# Fitting a minibinder to an LprI-like domain

A tyrosine, surrounded by aliphatic, polar and charged neighbors, marks a helical patch on the target, a lysozyme inhibitor LprI-like N-terminal domain-containing protein from Pseudomonadaceae. Here we compare variants of a 68-residue minibinder modelled against that patch. Every structure and every verdict on binding comes from prediction, and none has been measured.

Target sequence: MFNSRTISLIFLILFVRTALSDDVSNPCKEIEASSQIALCAQYNKEQSDALLNSSYKATLNRIRLQYRNSPLLADQYISLLKTAQREWIDLRDADCKLEAFEIEETAEAYQVTIDNCIAKMSDDRADYLNRIAPDI

Starting binder: NPEISAEKVDQAVEVLKSYGARNIIDIYQVYEDLVKNGGDQDIISALHIMLTSDDSSVLEEVLERVRA

The predicted pose of the binder on its target:
């Protein structure tokens, strides 16, 4: 005869497994609630910022490798890259606030607009960085 | 990333916050300044590892925390 404790443990295990569904890993998949719109925008911003940082690191490494026999030229090139990237980050942040100007800052749509703007600009900038000091 | 202990990550975040770092360029600048000025070797090592690692997870965690 099966006891009720063993049945309850089986249902608990199955329920835990279904609760671990991967919808949380990408909030942009199958948006059903308005709160998911904001989570999706934040996720896109975070993914695009990570891509931007990875592209910046790759660009630094590519310059160091190509100019390994000319370290003063490598330093000059990297100095220009750092200046350009810092000024670009400031431009991105300013442009995204400009885009969101007519939205109330306390509205959810304000931050959604900022985050989506940052994501789009950061993806485009990562593409640009990948073309700096290209392999021949 | 097991290369950097959680304690060292926490210390690195606090140092970066004290410099007002908010992006990867700021982190590189703090690293270079600490090397030049003879800063804490544990912090220098932690920043070096997160900036040079193929695994960006620690770097992205640190950036999120300094911006919070």
């Amino acid at each position: 005869m099966f006891n009720s404790r063993t049945i309850s443990l089986i249902f608990l295990i199955l329920f835990v497994r279904t609760a671990l569904s991967d919808d949380v890993s990408n909030p942009c998949k199958e948006i059903e609630a308005s709160s998911q719109i904001a989570l999706c925008a934040q996720y896109n911003k975070e993914q695009s910022d990570a891509l931007l940082n990875s592209s910046y690191k790759a660009t630094l490494n590519r310059i160091r490798l190509q100019y390994r026999n000319s370290p003063l030229l490598a330093d000059q090139y990297i100095s220009l890259l750092k200046t350009a990237q810092r000024e670009w980050i400031d431009l991105r942040d300013a442009d995204c606030k400009l885009e969101a100007f007519e939205i109330e800052e306390t509205a959810e749509a304000y931050q959604v607009t900022i985050d989506n703007c940052i994501a789009k600009m950061s993806d485009d900038r990562a593409d640009y960085l990948n073309r700096i000091a290209p392999d021949i | 990333n097991p290369e950097i202990s959680a304690e060292k990550v926490d210390q690195a975040v606090e140092v970066l916050k004290s410099y007002g770092a908010r992006n990867i360029i700021d982190i590189y600048q703090v690293y270079e300044d600490l090397v030049k000025n003879g800063g804490d070797q544990d912090i220098i090592s932690a920043l070096h590892i997160m900036l040079t690692s193929d695994d960006s997870s620690v770097l992205e965690e640190v950036l999120e925390r300094v911006r919070a």

Each round makes one or two replacements in the parent sequence, meaning the best binder so far, and is judged against it.

## 1. I24K

Binder I24, in helix 2, rests against target N53, Y56 and K57. What happens when it becomes lysine?

The replacement is predicted to be strongly deleterious, so the starting binder remains the parent sequence. No reliable complex emerges, probably because a flexible, charged side chain suits this spot poorly, especially beside the target's positive K57.

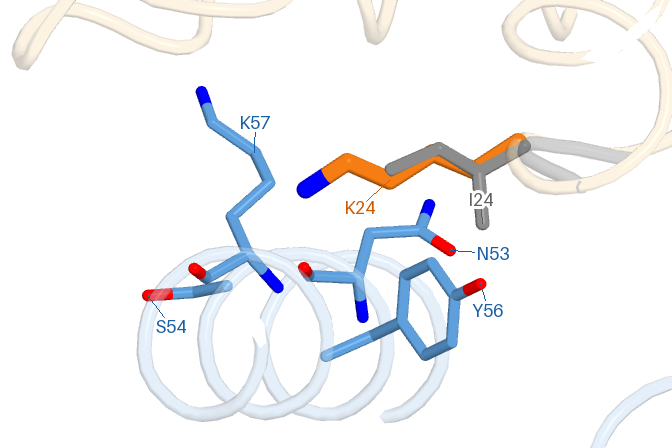
I24K overlaid on the parent's pose, with the old side chain in gray, the new one in orange, and target N53, Y56 and K57 in blue. Here and below, any dashes link polar atoms that lie close in one sampled model; some don't hold up in repeat predictions, and the text doesn't count them.

## 2. E60Q

In helix 4, binder E60 touches target A50, hydrogen-bonds to N53 and lies near the negative D49. How does glutamine compare?

It is computed to be strongly favorable, and E60Q enters the parent sequence. Q60 keeps the contacts with A50 and N53 and adds a hydrogen bond to D49, while binder I25 gains contact with target K82. An amide of similar size likely turns charge repulsion into an attraction.

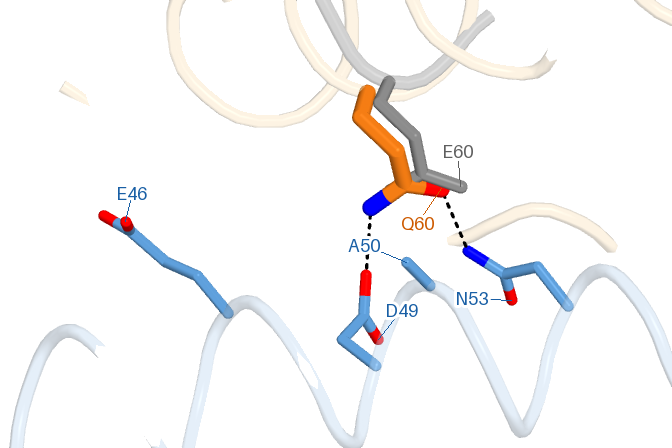
E60Q beside target E46, D49, A50 and N53.

## 3. N23Y and Y28W

The binder's loop residue N23 meets target I89, and its Y28, in helix 2, lies against target Y56 and L60. What do tyrosine at 23 and tryptophan at 28 do together?

The pair is predicted to be highly deleterious and is dropped. The binder can no longer be placed with confidence. Added bulk may be responsible, but the two effects cannot be separated.

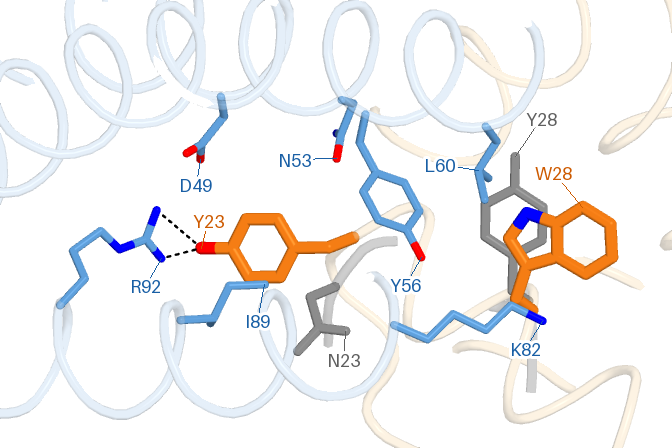
N23Y and Y28W with target Y56, L60, K82 and I89.

## 4. I24F

How does phenylalanine fare in place of binder I24, against target N53, Y56 and K57?

It is computed to be very unfavorable, and isoleucine stays. With no dependable binding geometry for the variant, hydrophobicity alone seems insufficient: a broad, flat ring may not fit where a branched chain does.

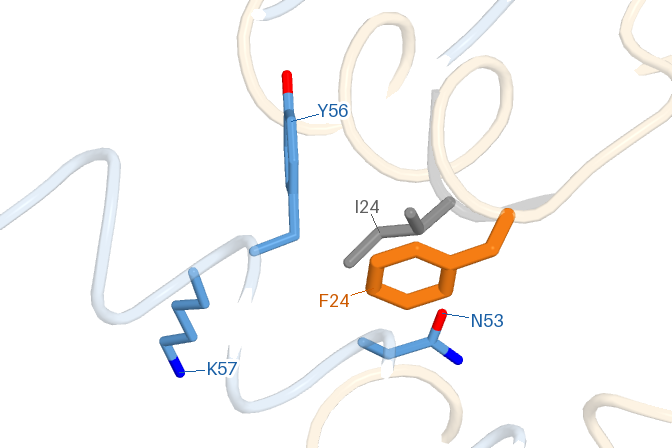
I24F next to target N53, Y56 and K57.

## 5. I24V and I25Y

Binder I24 contacts target N53, Y56 and K57, while its neighbor I25 reaches target Y56, K82, Q85 and R86. What if the first shrinks to valine and the second grows to tyrosine?

The combination is predicted to be strongly deleterious and is set aside. The modelled complex becomes uncertain. Lost packing at 24, crowding at 25, or both could explain this.

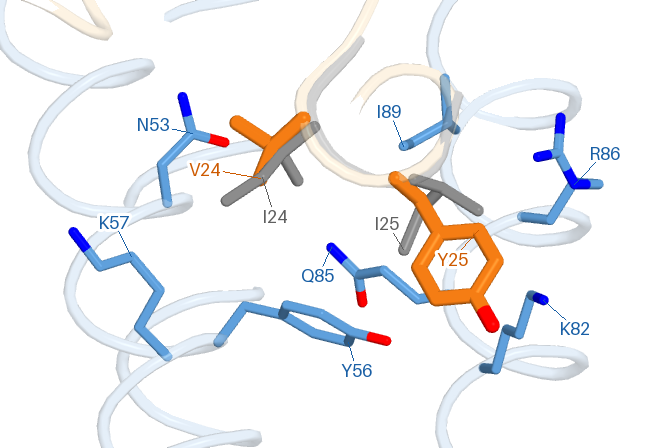
I24V and I25Y overlaid on the parent's pose, near target N53, Y56, K57, K82, Q85 and R86.

## 6. I25S

Binder I25 sits among target Y56, K82, Q85 and R86. What follows when it alone changes, to serine?

The computed effect is sharply unfavorable, so I25 is retained. The variant finds no convincing placement. Lysine, glutamine and arginine have nonpolar stems beneath their polar tips, and serine is probably too small and polar to cover those stems and the tyrosine ring.

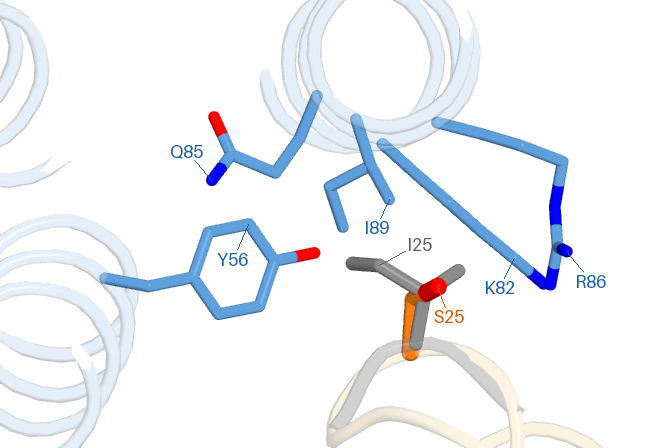
I25S overlaid on the parent's pose, among target Y56, K82, Q85 and R86.

## 7. I24K with Q60 present

The parent sequence now carries Q60, and its I24 still touches target N53, Y56 and K57. How does lysine at 24 behave in this background?

As in round 1, it is predicted to be severely deleterious and is discarded. Again there is no trustworthy complex, suggesting that better chemistry in helix 4 cannot offset this loss.

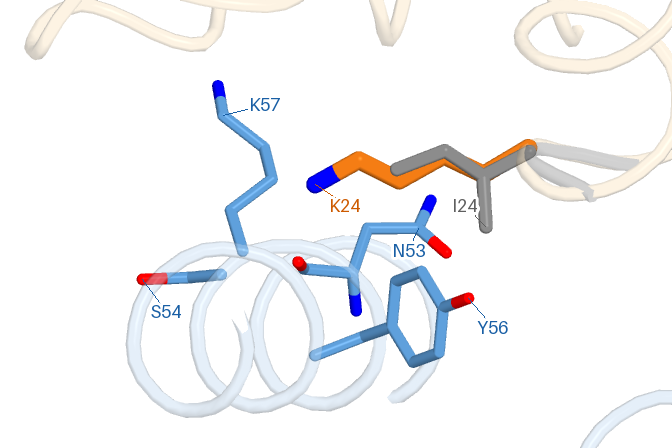
I24K overlaid on the parent's pose, beside target N53, S54, Y56 and K57.

## 8. N23W

Binder N23 leans on target I89 just ahead of helix 2. What does tryptophan do here?

This replacement is computed to be strongly unfavorable, and asparagine remains. W23 still touches I89, but the binder shifts on the target. Making room for the large ring may disturb the fit elsewhere.

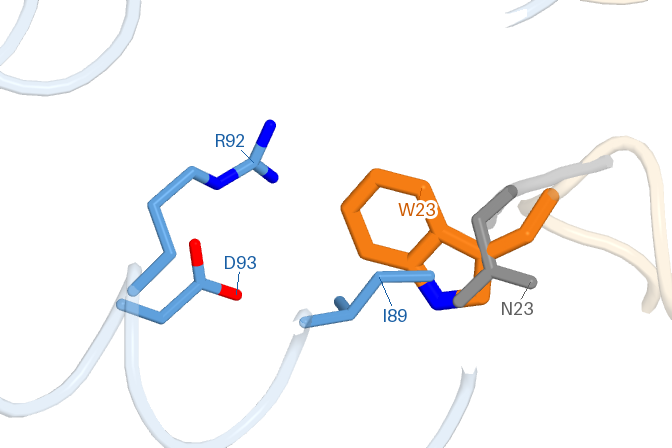
N23W with target I89, R92 and D93.

## 9. I24H and I25D

Binder I24 and I25 share target Y56, with I24 also meeting N53 and K57, and I25 meeting K82, Q85 and R86. What comes of histidine at 24 and aspartate at 25?

Together they are predicted to be highly deleterious, and neither is kept. The binder has no well-defined position. Although aspartate could in principle pair with the nearby positive residues, losing both nonpolar side chains likely costs more.

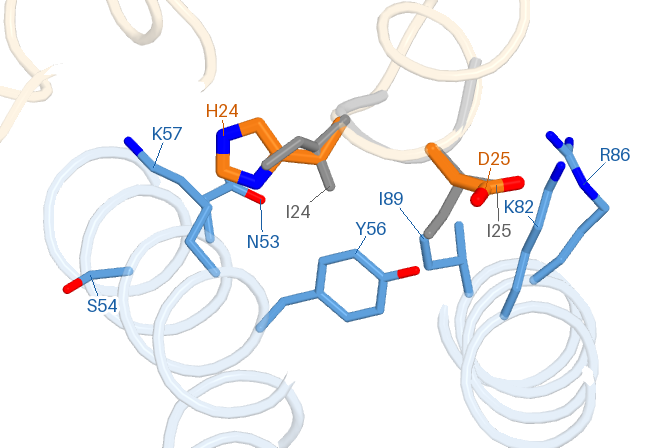
I24H and I25D overlaid on the parent's pose, near target N53, Y56, K57, K82 and R86.

## 10. L51Y

Binder L51, in helix 3, only grazes target K57. How does a tyrosine there compare?

It is computed to be unfavorable, so leucine stays. Y51 lies against target Y56 and L60 and hydrogen-bonds to Y56, while binder S56 and the M50 backbone gain hydrogen bonds to target K57. However, binder Y28 leaves Y56 and L60 for target K82, and binder Q29 loses its hydrogen bond to K82. The new ring seems to compete for a surface that Y28 already covers well.

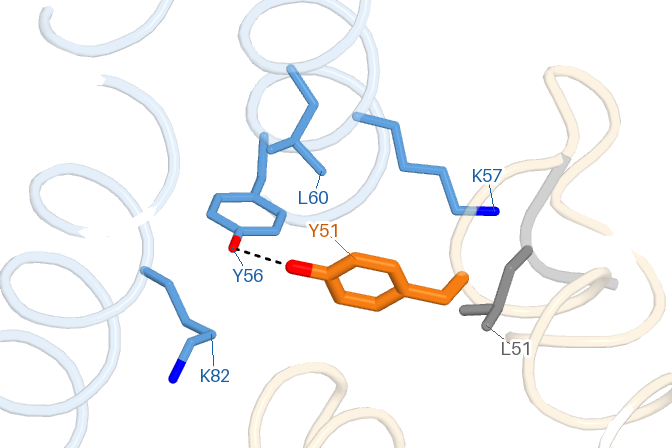
L51Y with target Y56, K57, L60 and K82.

## 11. L59F

In helix 4, binder L59 makes only glancing contact with target N53 and K57. What is the effect of phenylalanine?

The replacement is predicted to be deleterious and is left behind. F59 settles against N53, and the backbone of binder M50 gains a hydrogen bond to K57. These contacts do not explain the decline.

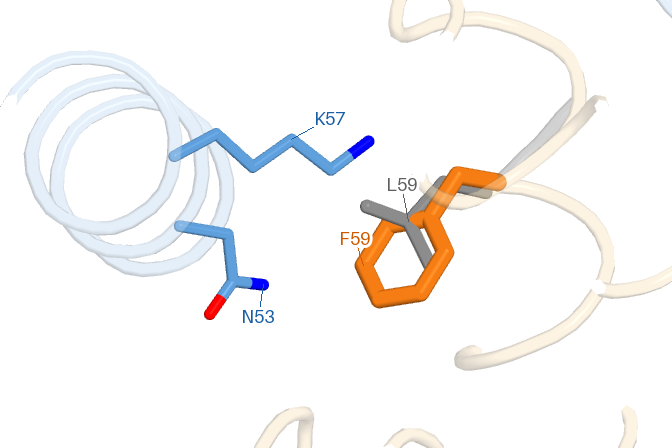
L59F near target N53 and K57, with the parent binder overlaid on the new pose.

## 12. Q60A

Binder Q60 hydrogen-bonds to target D49 and N53 and touches A50. What happens when it is trimmed to alanine?

Alanine is computed to be strongly unfavorable, and Q60 holds its place. A60 makes no lasting contact with the target. This suggests that avoiding a negative charge is only part of glutamine's value, and that its reach and hydrogen bonds matter too.

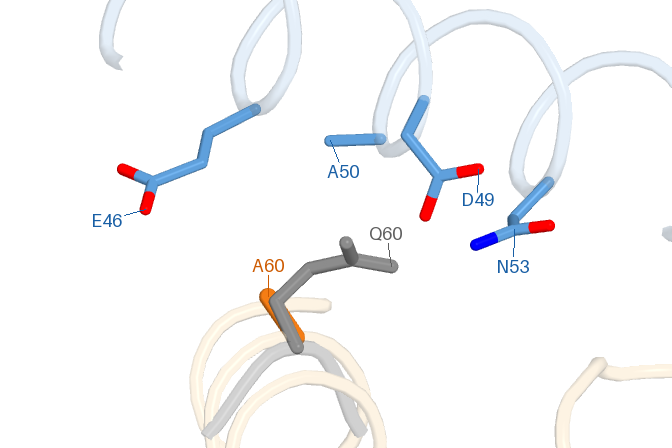
Q60A beside target E46, D49, A50 and N53.

## 13. Q29D

Binder Q29, in helix 2, forms a hydrogen bond with target K82. How does aspartate fare?

It is predicted to be beneficial, and Q29D joins the parent sequence. D29 forms salt bridges with target K82 and R86, and the backbone of binder L51 gains a hydrogen bond to target K57. A carboxylate likely complements this positive patch and, unlike in round 9, it comes with both isoleucines intact.

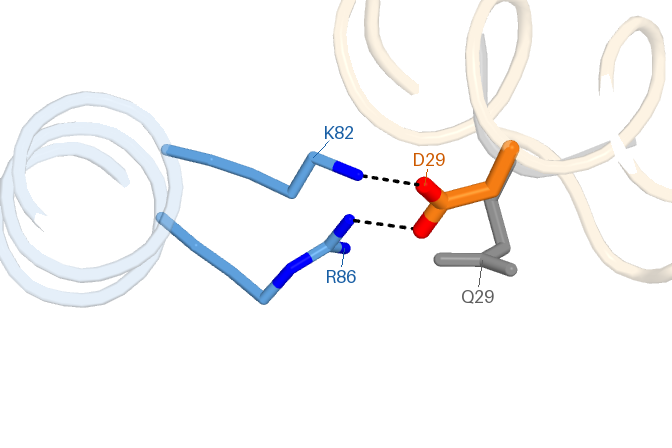
Q29D with target K82 and R86.

## 14. Q60K

Binder Q60 lies against target A50, with hydrogen bonds to D49 and N53. What does a positively charged lysine do in its place?

The result is computed to be very unfavorable, so glutamine stays. K60 merely brushes target E46, Q47 and A50, and binder L51 loses its backbone bond to target K57. No salt bridge to D49 appears. Lysine probably lacks the geometry of the amide, which can both donate and accept hydrogen bonds.

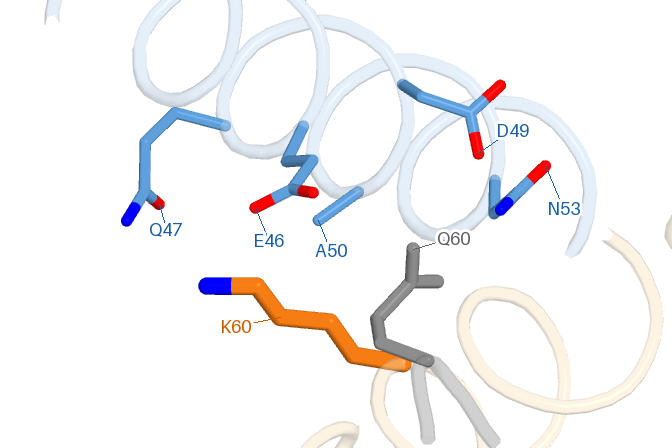
Q60K among target E46, Q47, D49, A50 and N53.

## 15. E32D and L51K

Binder E32, in helix 2, makes a salt bridge with target K82, and binder L51 bonds to target K57 through its backbone. What if they become aspartate and lysine, respectively?

The pair is predicted to be deleterious and is not carried forward. D32 has no persistent target contact and K51 only skims K57, although the backbone of binder M50 gains a hydrogen bond to that lysine. The shorter acid may fall short of K82, or K51 may be repelled by K57, and this round cannot tell which matters.

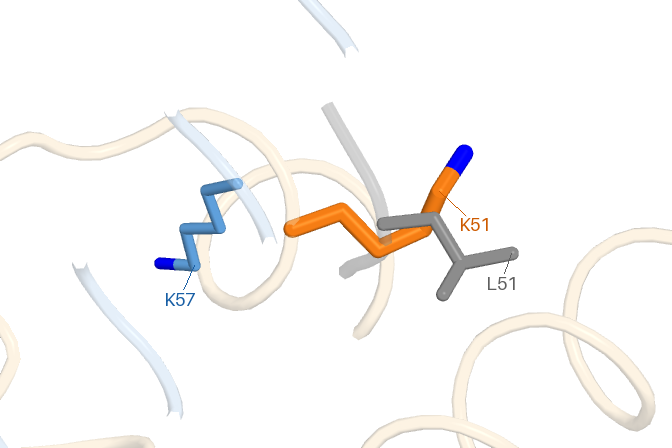
L51K beside target K57.

## 16. S56N and E64R

The binder's loop residue S56 lightly touches target A50, and its E64, in helix 4, sits near the similarly charged target E46. How do asparagine at 56 and arginine at 64 perform?

They are computed to be favorable, and both pass into the parent sequence. N56 rests against target K57 and hydrogen-bonds to it, and the backbone of binder M50 also gains a bond to K57. R64 hardly reaches E46. The gain could reflect the new bonds, relief of repulsion, or both.

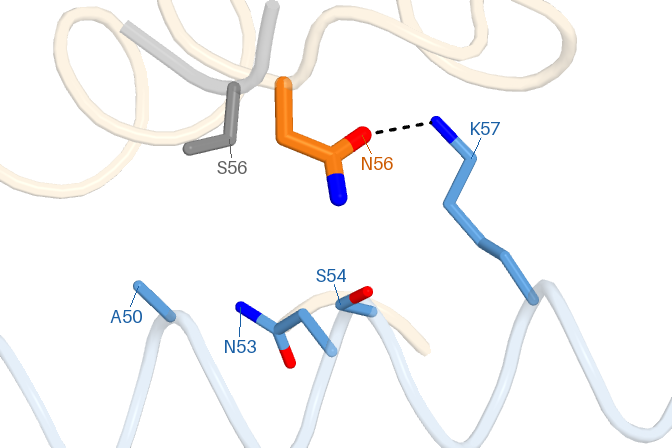
S56N with target A50, N53, S54 and K57.

## 17. I24K and Q60K

Binder I24 contacts target N53, Y56 and K57, while binder Q60 engages target D49, A50 and N53. What happens with lysine at both positions?

The double replacement is predicted to be strongly deleterious, leaving the parent sequence unchanged. No credible complex is obtained, in keeping with the poor showing of each lysine alone.

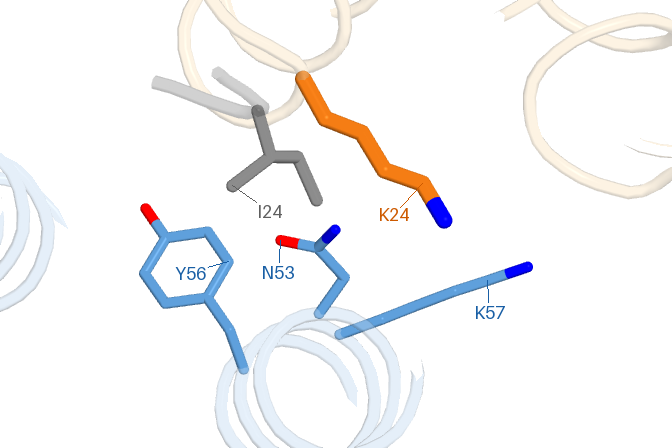
I24K next to target N53, Y56 and K57.

## The best design and what the target wants

The best variant carries Q29D, S56N, E60Q and E64R. It is computed to be far more favorable than the start, and its interface is predicted with confidence.

Final binder: NPEISAEKVDQAVEVLKSYGARNIIDIYDVYEDLVKNGGDQDIISALHIMLTSDDNSVLQEVLRRVRA

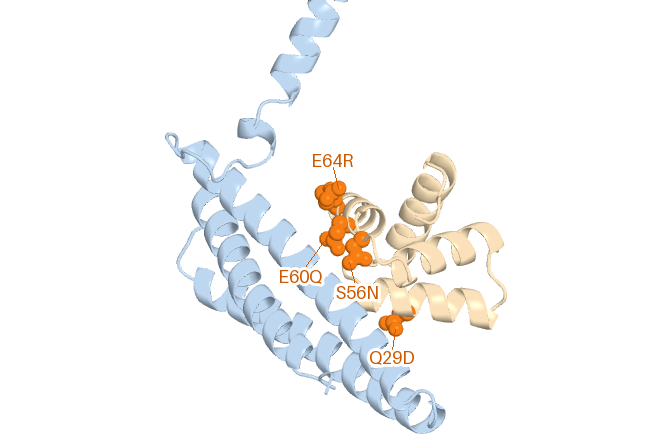
The whole final complex, with the target in pale blue, the binder in pale orange and the side chains that differ from the start as orange spheres.

The predictions favor a closely fitted nonpolar center around target Y56, made of isoleucines at binder positions 24 and 25 and a tyrosine at 28 that also covers target L60. Next to it, asparagine at 23 is preferred over tryptophan against target I89.

Around this center, they favor polar groups matched in both charge and reach. Binder D29 pairs with target K82 and R86, binder E32 with K82, and binder R67 with target D49. Binder position 60 does best with glutamine, a neutral amide that bonds to target D49 and N53. Target K57 is held by binder N56 and the backbones of binder M50, L51 and S53, although the benefit of N56 is seen only together with R64.

The predictions argue against lysine or phenylalanine at binder position 24, serine at 25, and a charged side chain or alanine at 60. They also disfavor the larger aromatics tried at 23, 51 and 59, even where these keep or add contacts.